Q: The target is small ribosomal subunit protein bS6 from Cyanobacteriota: MTNTYEMMFVLRPDLTQEQVNGQMRKYRDFLKENGAEKVSLEVWGKRRLAYPIQKFQEGIYILTYYTGDGSQVASIERDMRLGEEVLRYLTIKLDSDFDFEEKDIPSAPSTASESPIELPTPAAADSSPTEESSEEEVEVEETETPVEA

The starting nanobody, numbered sequentially along its chain, is: EVQLVESGGGLVQPGGSLRLSCAASGFSFSIFAMSWVRQAPGKGLEWVATIKGGDGTTYYVDSVKGRFTISRDNAKKSLYLQMNSLRAEDTAVYYCARLPNIAEVLPNLGMYFHRGQGTLVTVSS

A: Every structure and outcome here reflects a computed prediction of the interface, not a laboratory measurement.

Q: What do G53K and R98Y do to the starting nanobody?

A: They reduce predicted binding. R98, in CDR3, forms a salt bridge with target E42 and lies against target W44, while G53, in CDR2, only grazes target F98. Tyrosine cannot supply that positive charge, but the design has no reliable pose and either mutation could be responsible. The starting sequence remains the reference.

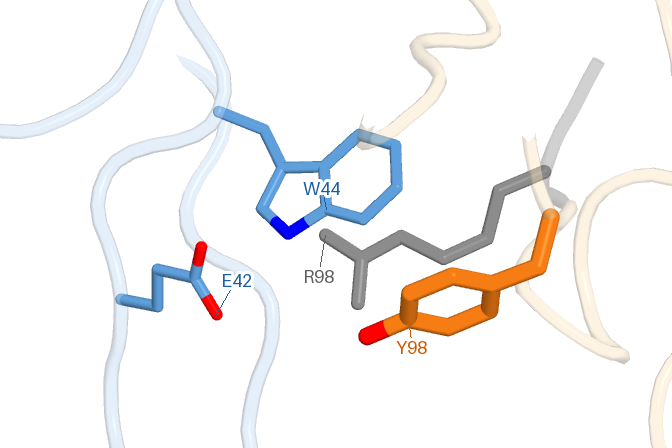
R98Y near target E42 and W44, with the old side chain gray, the new one orange and target residues blue. Only one of the repeated predictions is pictured each time, with dashes for its possible hydrogen bonds; only those that persist from model to model count as bonds in the text.

Q: How about G110A with F113W, both in CDR3?

A: Predicted binding is essentially unchanged, so the reference stays. Tryptophan rests on target W44 and R47 as phenylalanine does, and exchanges target G45 for P116. A110 loses the glycine's faint contact with target R47, while a shift in pose brings binder L106 against target L90. One aromatic ring seems to serve about as well as the other.

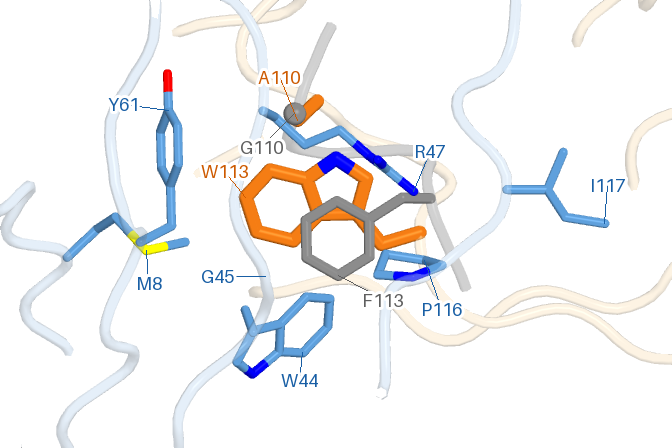
F113W and G110A, with target residues including W44, G45, R47 and P116.

Q: And R98F alone?

A: Predicted binding is sharply reduced, and the nanobody cannot be placed with confidence. Phenylalanine could in principle lie against target W44, but it cannot pair with target E42. This single mutation suggests that the arginine's salt bridge matters.

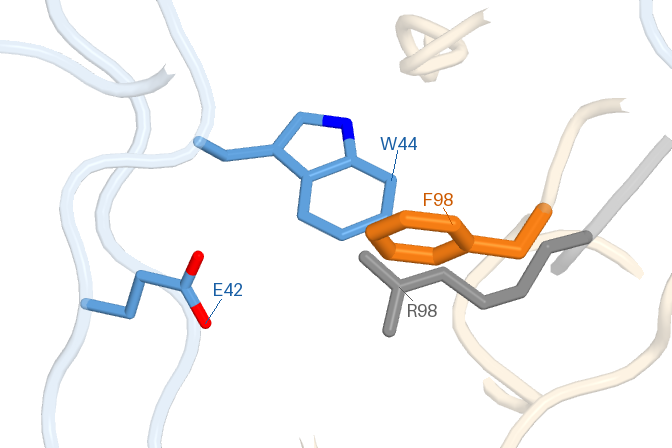
R98F beside target E42 and W44.

Q: What follows from P107G and F113D in CDR3?

A: Predicted binding is improved, and this design becomes the reference. Position 107 has no lasting target contact before or after. D113 still touches target W44, gives up G45 and R47, and sits near the like charge of E42, normally a drawback. As the pose shifts, the backbone of binder Y112 gains a hydrogen bond to target R47, and binder H114 leaves W44. The loop may settle more favorably, though neither mutation can take the credit alone.

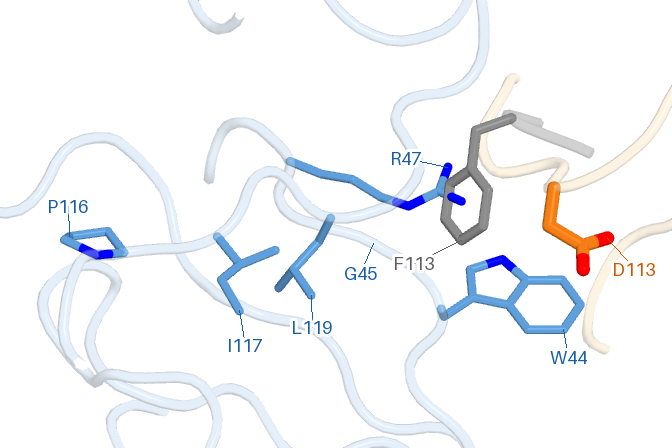
F113D, with target residues including W44, G45 and R47.

Q: What happens with F32L and N101P?

A: There is a large reduction in predicted binding, with no dependable pose. In the reference, F32 of CDR1 nestles against target W44, L63 and Y65. N101 of CDR3 touches target L94 and hydrogen-bonds to target E6 through both backbone and side chain. Proline has neither a backbone NH nor a polar side chain, and leucine lacks the flat ring, so both are plausible causes.

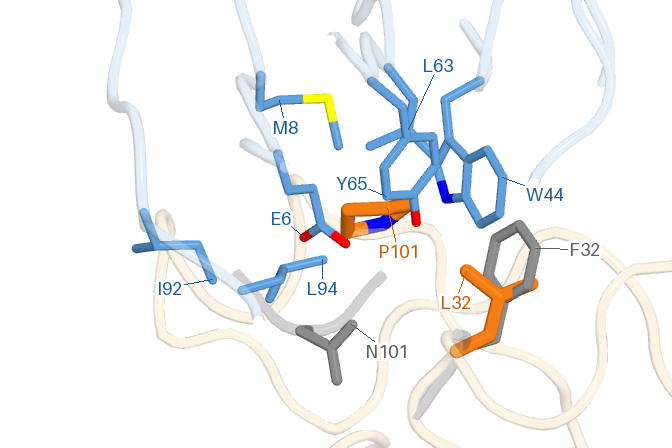
N101P and F32L overlaid on the reference pose, near target E6, W44, L63 and Y65.

Q: What about N101Q by itself?

A: It greatly reduces predicted binding and leaves the nanobody's placement uncertain. Glutamine keeps the amide but carries it one carbon farther out. The bonding to target E6 therefore appears to depend on the asparagine's reach as well as its chemistry.

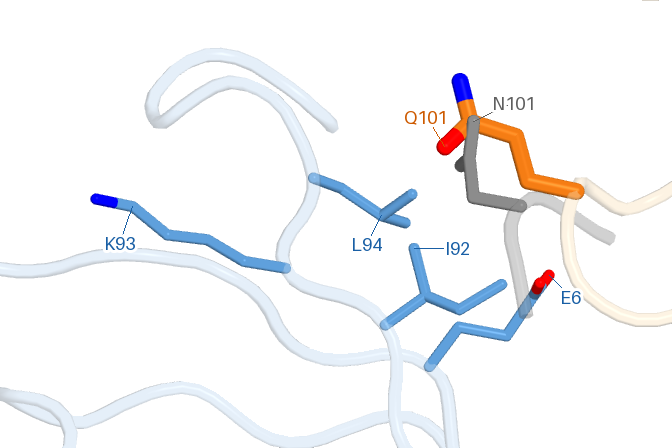
N101Q among target E6, I92, K93 and L94.

Q: How does F32Y fare alongside L106G?

A: Predicted binding is heavily reduced, and no convincing pose emerges. Glycine removes the CDR3 side chain that covers target M8 and L90, while tyrosine adds a hydroxyl to a ring surrounded by target W44, L63 and Y65. Lost hydrophobic contact, crowding or both could explain it.

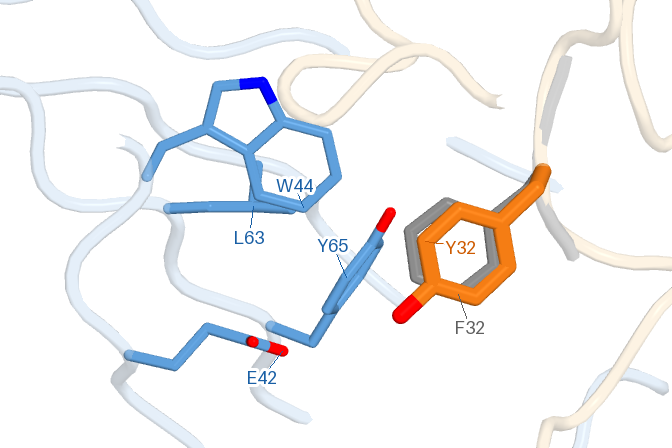
F32Y overlaid on the reference pose, with target E42, W44, L63 and Y65.

Q: And S30G with I102V?

A: Predicted binding stays about level, and neither mutation is kept. Position 30 in CDR1 just brushes target F98 either way. In a shifted pose, V102 of CDR3 keeps the backbone hydrogen bond to target E6 and the packing against M8, L90 and I92, though it no longer packs against E6 or T91. A smaller branched side chain seems adequate here.

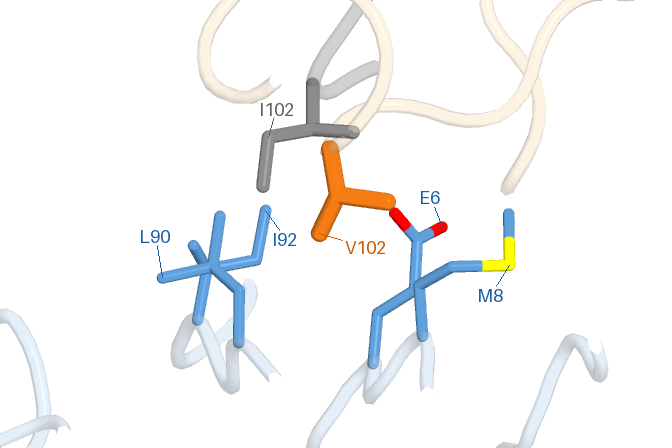
I102V by target E6, M8, L90 and I92, with the reference overlaid on the new pose.

Q: What if F32Y is paired with G53A?

A: Predicted binding is again strongly reduced, with no trustworthy pose. Binder G53 has only a glancing contact with target F98, whereas F32 is well packed. Both designs containing F32Y fare badly, which casts suspicion on the hydroxyl without isolating it.

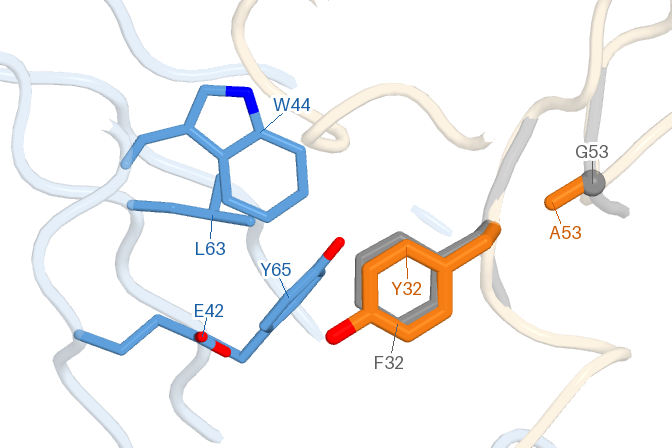
F32Y and G53A overlaid on the reference pose, with target E42, W44, L63 and Y65.

Q: What does I102V do together with D113V?

A: The pair reduces predicted binding. V102 keeps most of the isoleucine's contacts. V113 stays on target W44, removes the like charge near E42 and forms a backbone-to-backbone hydrogen bond with target I117. However, the pose moves, binder H114 returns to W44, and binder Y112 loses its bond to target R47. Since I102V is tolerated alongside S30G, D113V is the likelier cause.

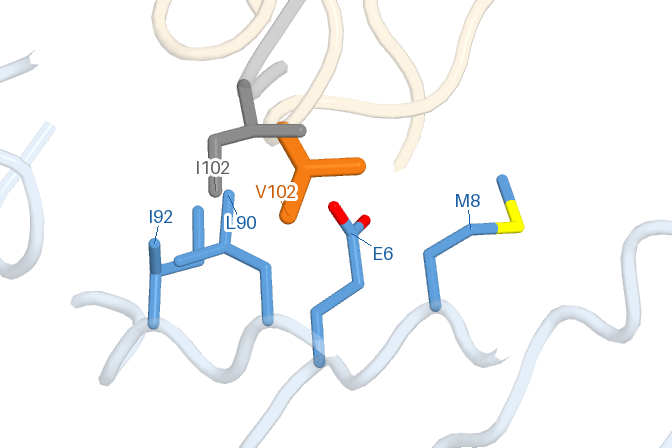
I102V against target E6, M8, L90 and I92, with the reference superimposed on the new pose.

Q: How does N101H compare with the reference?

A: Predicted binding is much reduced, and the pose is unresolved. Histidine can form hydrogen bonds, but its bulkier ring probably cannot reproduce the asparagine's geometry at target E6. A need for that precise fit would also account for the glutamine and proline designs.

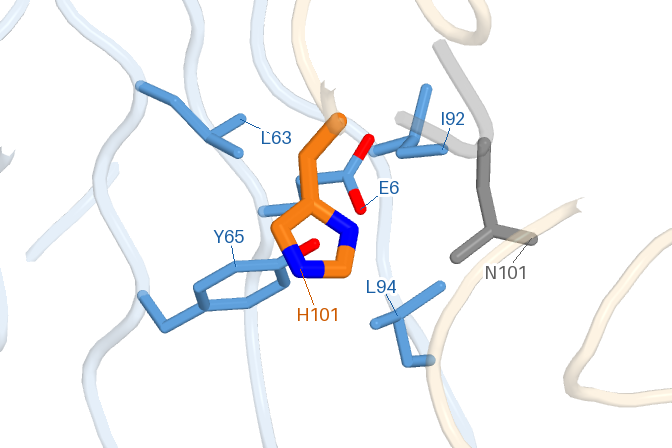
N101H overlaid on the reference pose, near target E6, Y65, I92 and L94.

Q: What about G53A and D55N, both in CDR2?

A: They improve predicted binding, and both carry forward into a new reference. The pose shifts, and the faint contacts of binder G53 with target F98 and binder D55 with target D95 give way to no stable contact at either position. Removing a negative charge near D95 might help, but the contacts do not really explain the gain.

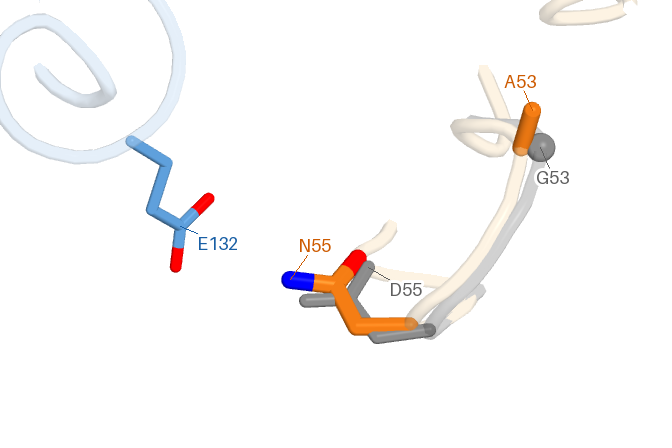
D55N and G53A with target E132, the earlier binder overlaid on the new pose.

Q: And I31V combined with D113T?

A: Predicted binding is reduced. I31 in CDR1 reaches target Y65, L94 and F98, and in the shifted pose the shorter valine misses L94. T113 keeps contact with target W44 and sheds the charge near E42. Either mutation may contribute, but again a design that removes this apparent repulsion gains nothing overall.

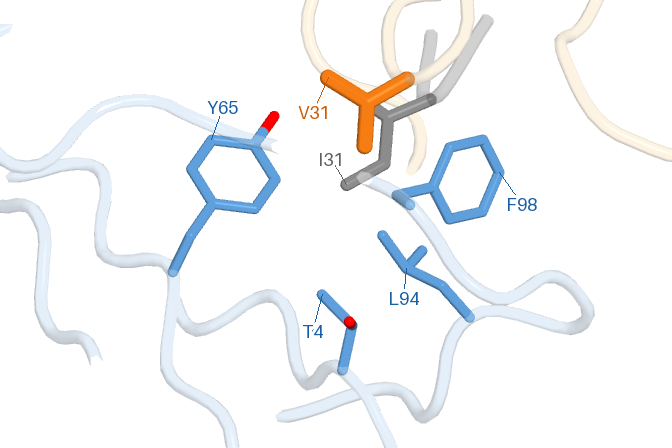
I31V among target T4, Y65, L94 and F98.

Q: What comes of I102K and L106M?

A: Predicted binding is severely reduced, with no credible placement of the nanobody. Binder I102 and L106 both sit on target M8 and L90, and I102 extends to T91 and I92. Burying a lysine's charge on this largely hydrophobic patch is probably costly, although the methionine may share the blame.

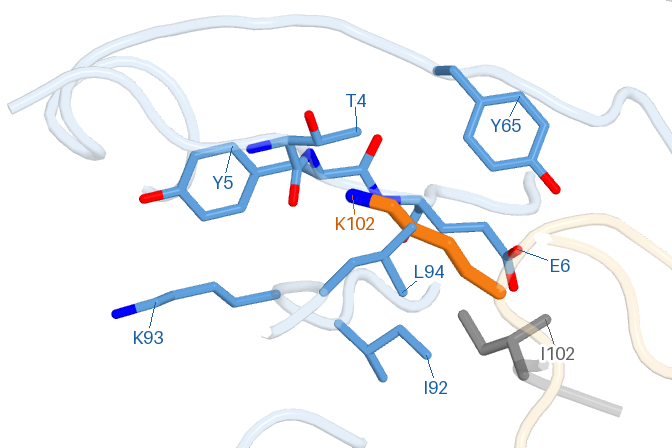
I102K overlaid on the reference pose, near target E6, Y65, I92 and L94.

Q: What does E104I do in CDR3?

A: It greatly improves predicted binding, making this design the reference. E104 only skims target P129, and I104 has no consistent target contact in the shifted pose, so direct contacts do not explain the result. One possibility is that shedding a negative charge suits a target with such an acidic tail.

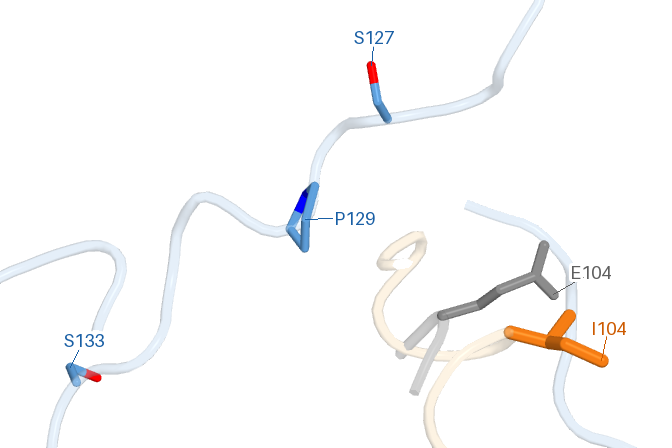
E104I with target S127, P129 and S133.

Q: Which design ranks highest overall?

A: The one carrying G53A, D55N, E104I, P107G and F113D, whose predicted binding is greatly improved over the start: EVQLVESGGGLVQPGGSLRLSCAASGFSFSIFAMSWVRQAPGKGLEWVATIKAGNGTTYYVDSVKGRFTISRDNAKKSLYLQMNSLRAEDTAVYYCARLPNIAIVLGNLGMYDHRGQGTLVTVSS

Its interface is modelled with confidence. Binder A53 now rests on target F98, and binder M111 lies against target M8 and Y61. Framework residues W47 and D62 meet the target's tail around P122 to A125.

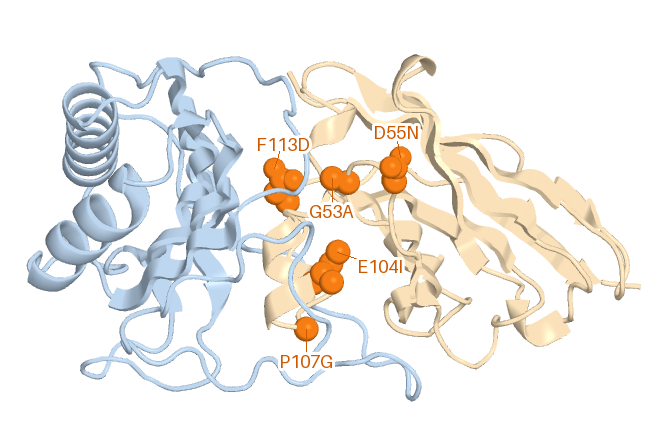
The whole final complex, with the target pale blue, the binder pale orange and side chains that differ from the start as orange spheres.

Q: So what does this target want from a binder?

A: The predictions favor hydrophobic coverage of its strands, held by precise polar contacts. Binder F32 and P100 cover the area around target W44 and L63, and binder I31 reaches target Y65, L94 and F98. Isoleucine or valine at binder position 102, with V105 and L106, covers the patch formed by target M8, L90 and I92. The polar anchors are arginine at 98 for target E42 and asparagine at 101 for target E6.

The best-ranked design also has aspartate at 113 with glycine at 107, alanine at 53, and uncharged residues at 55 and 104. Of these changes, only E104I is isolated. The predictions disfavor an aromatic ring at 98 and a larger side chain at 101. On the weaker evidence of paired mutations, they also argue against replacing F32, shortening I31, or placing proline at 101, lysine at 102, glycine at 106, or valine or threonine at 113.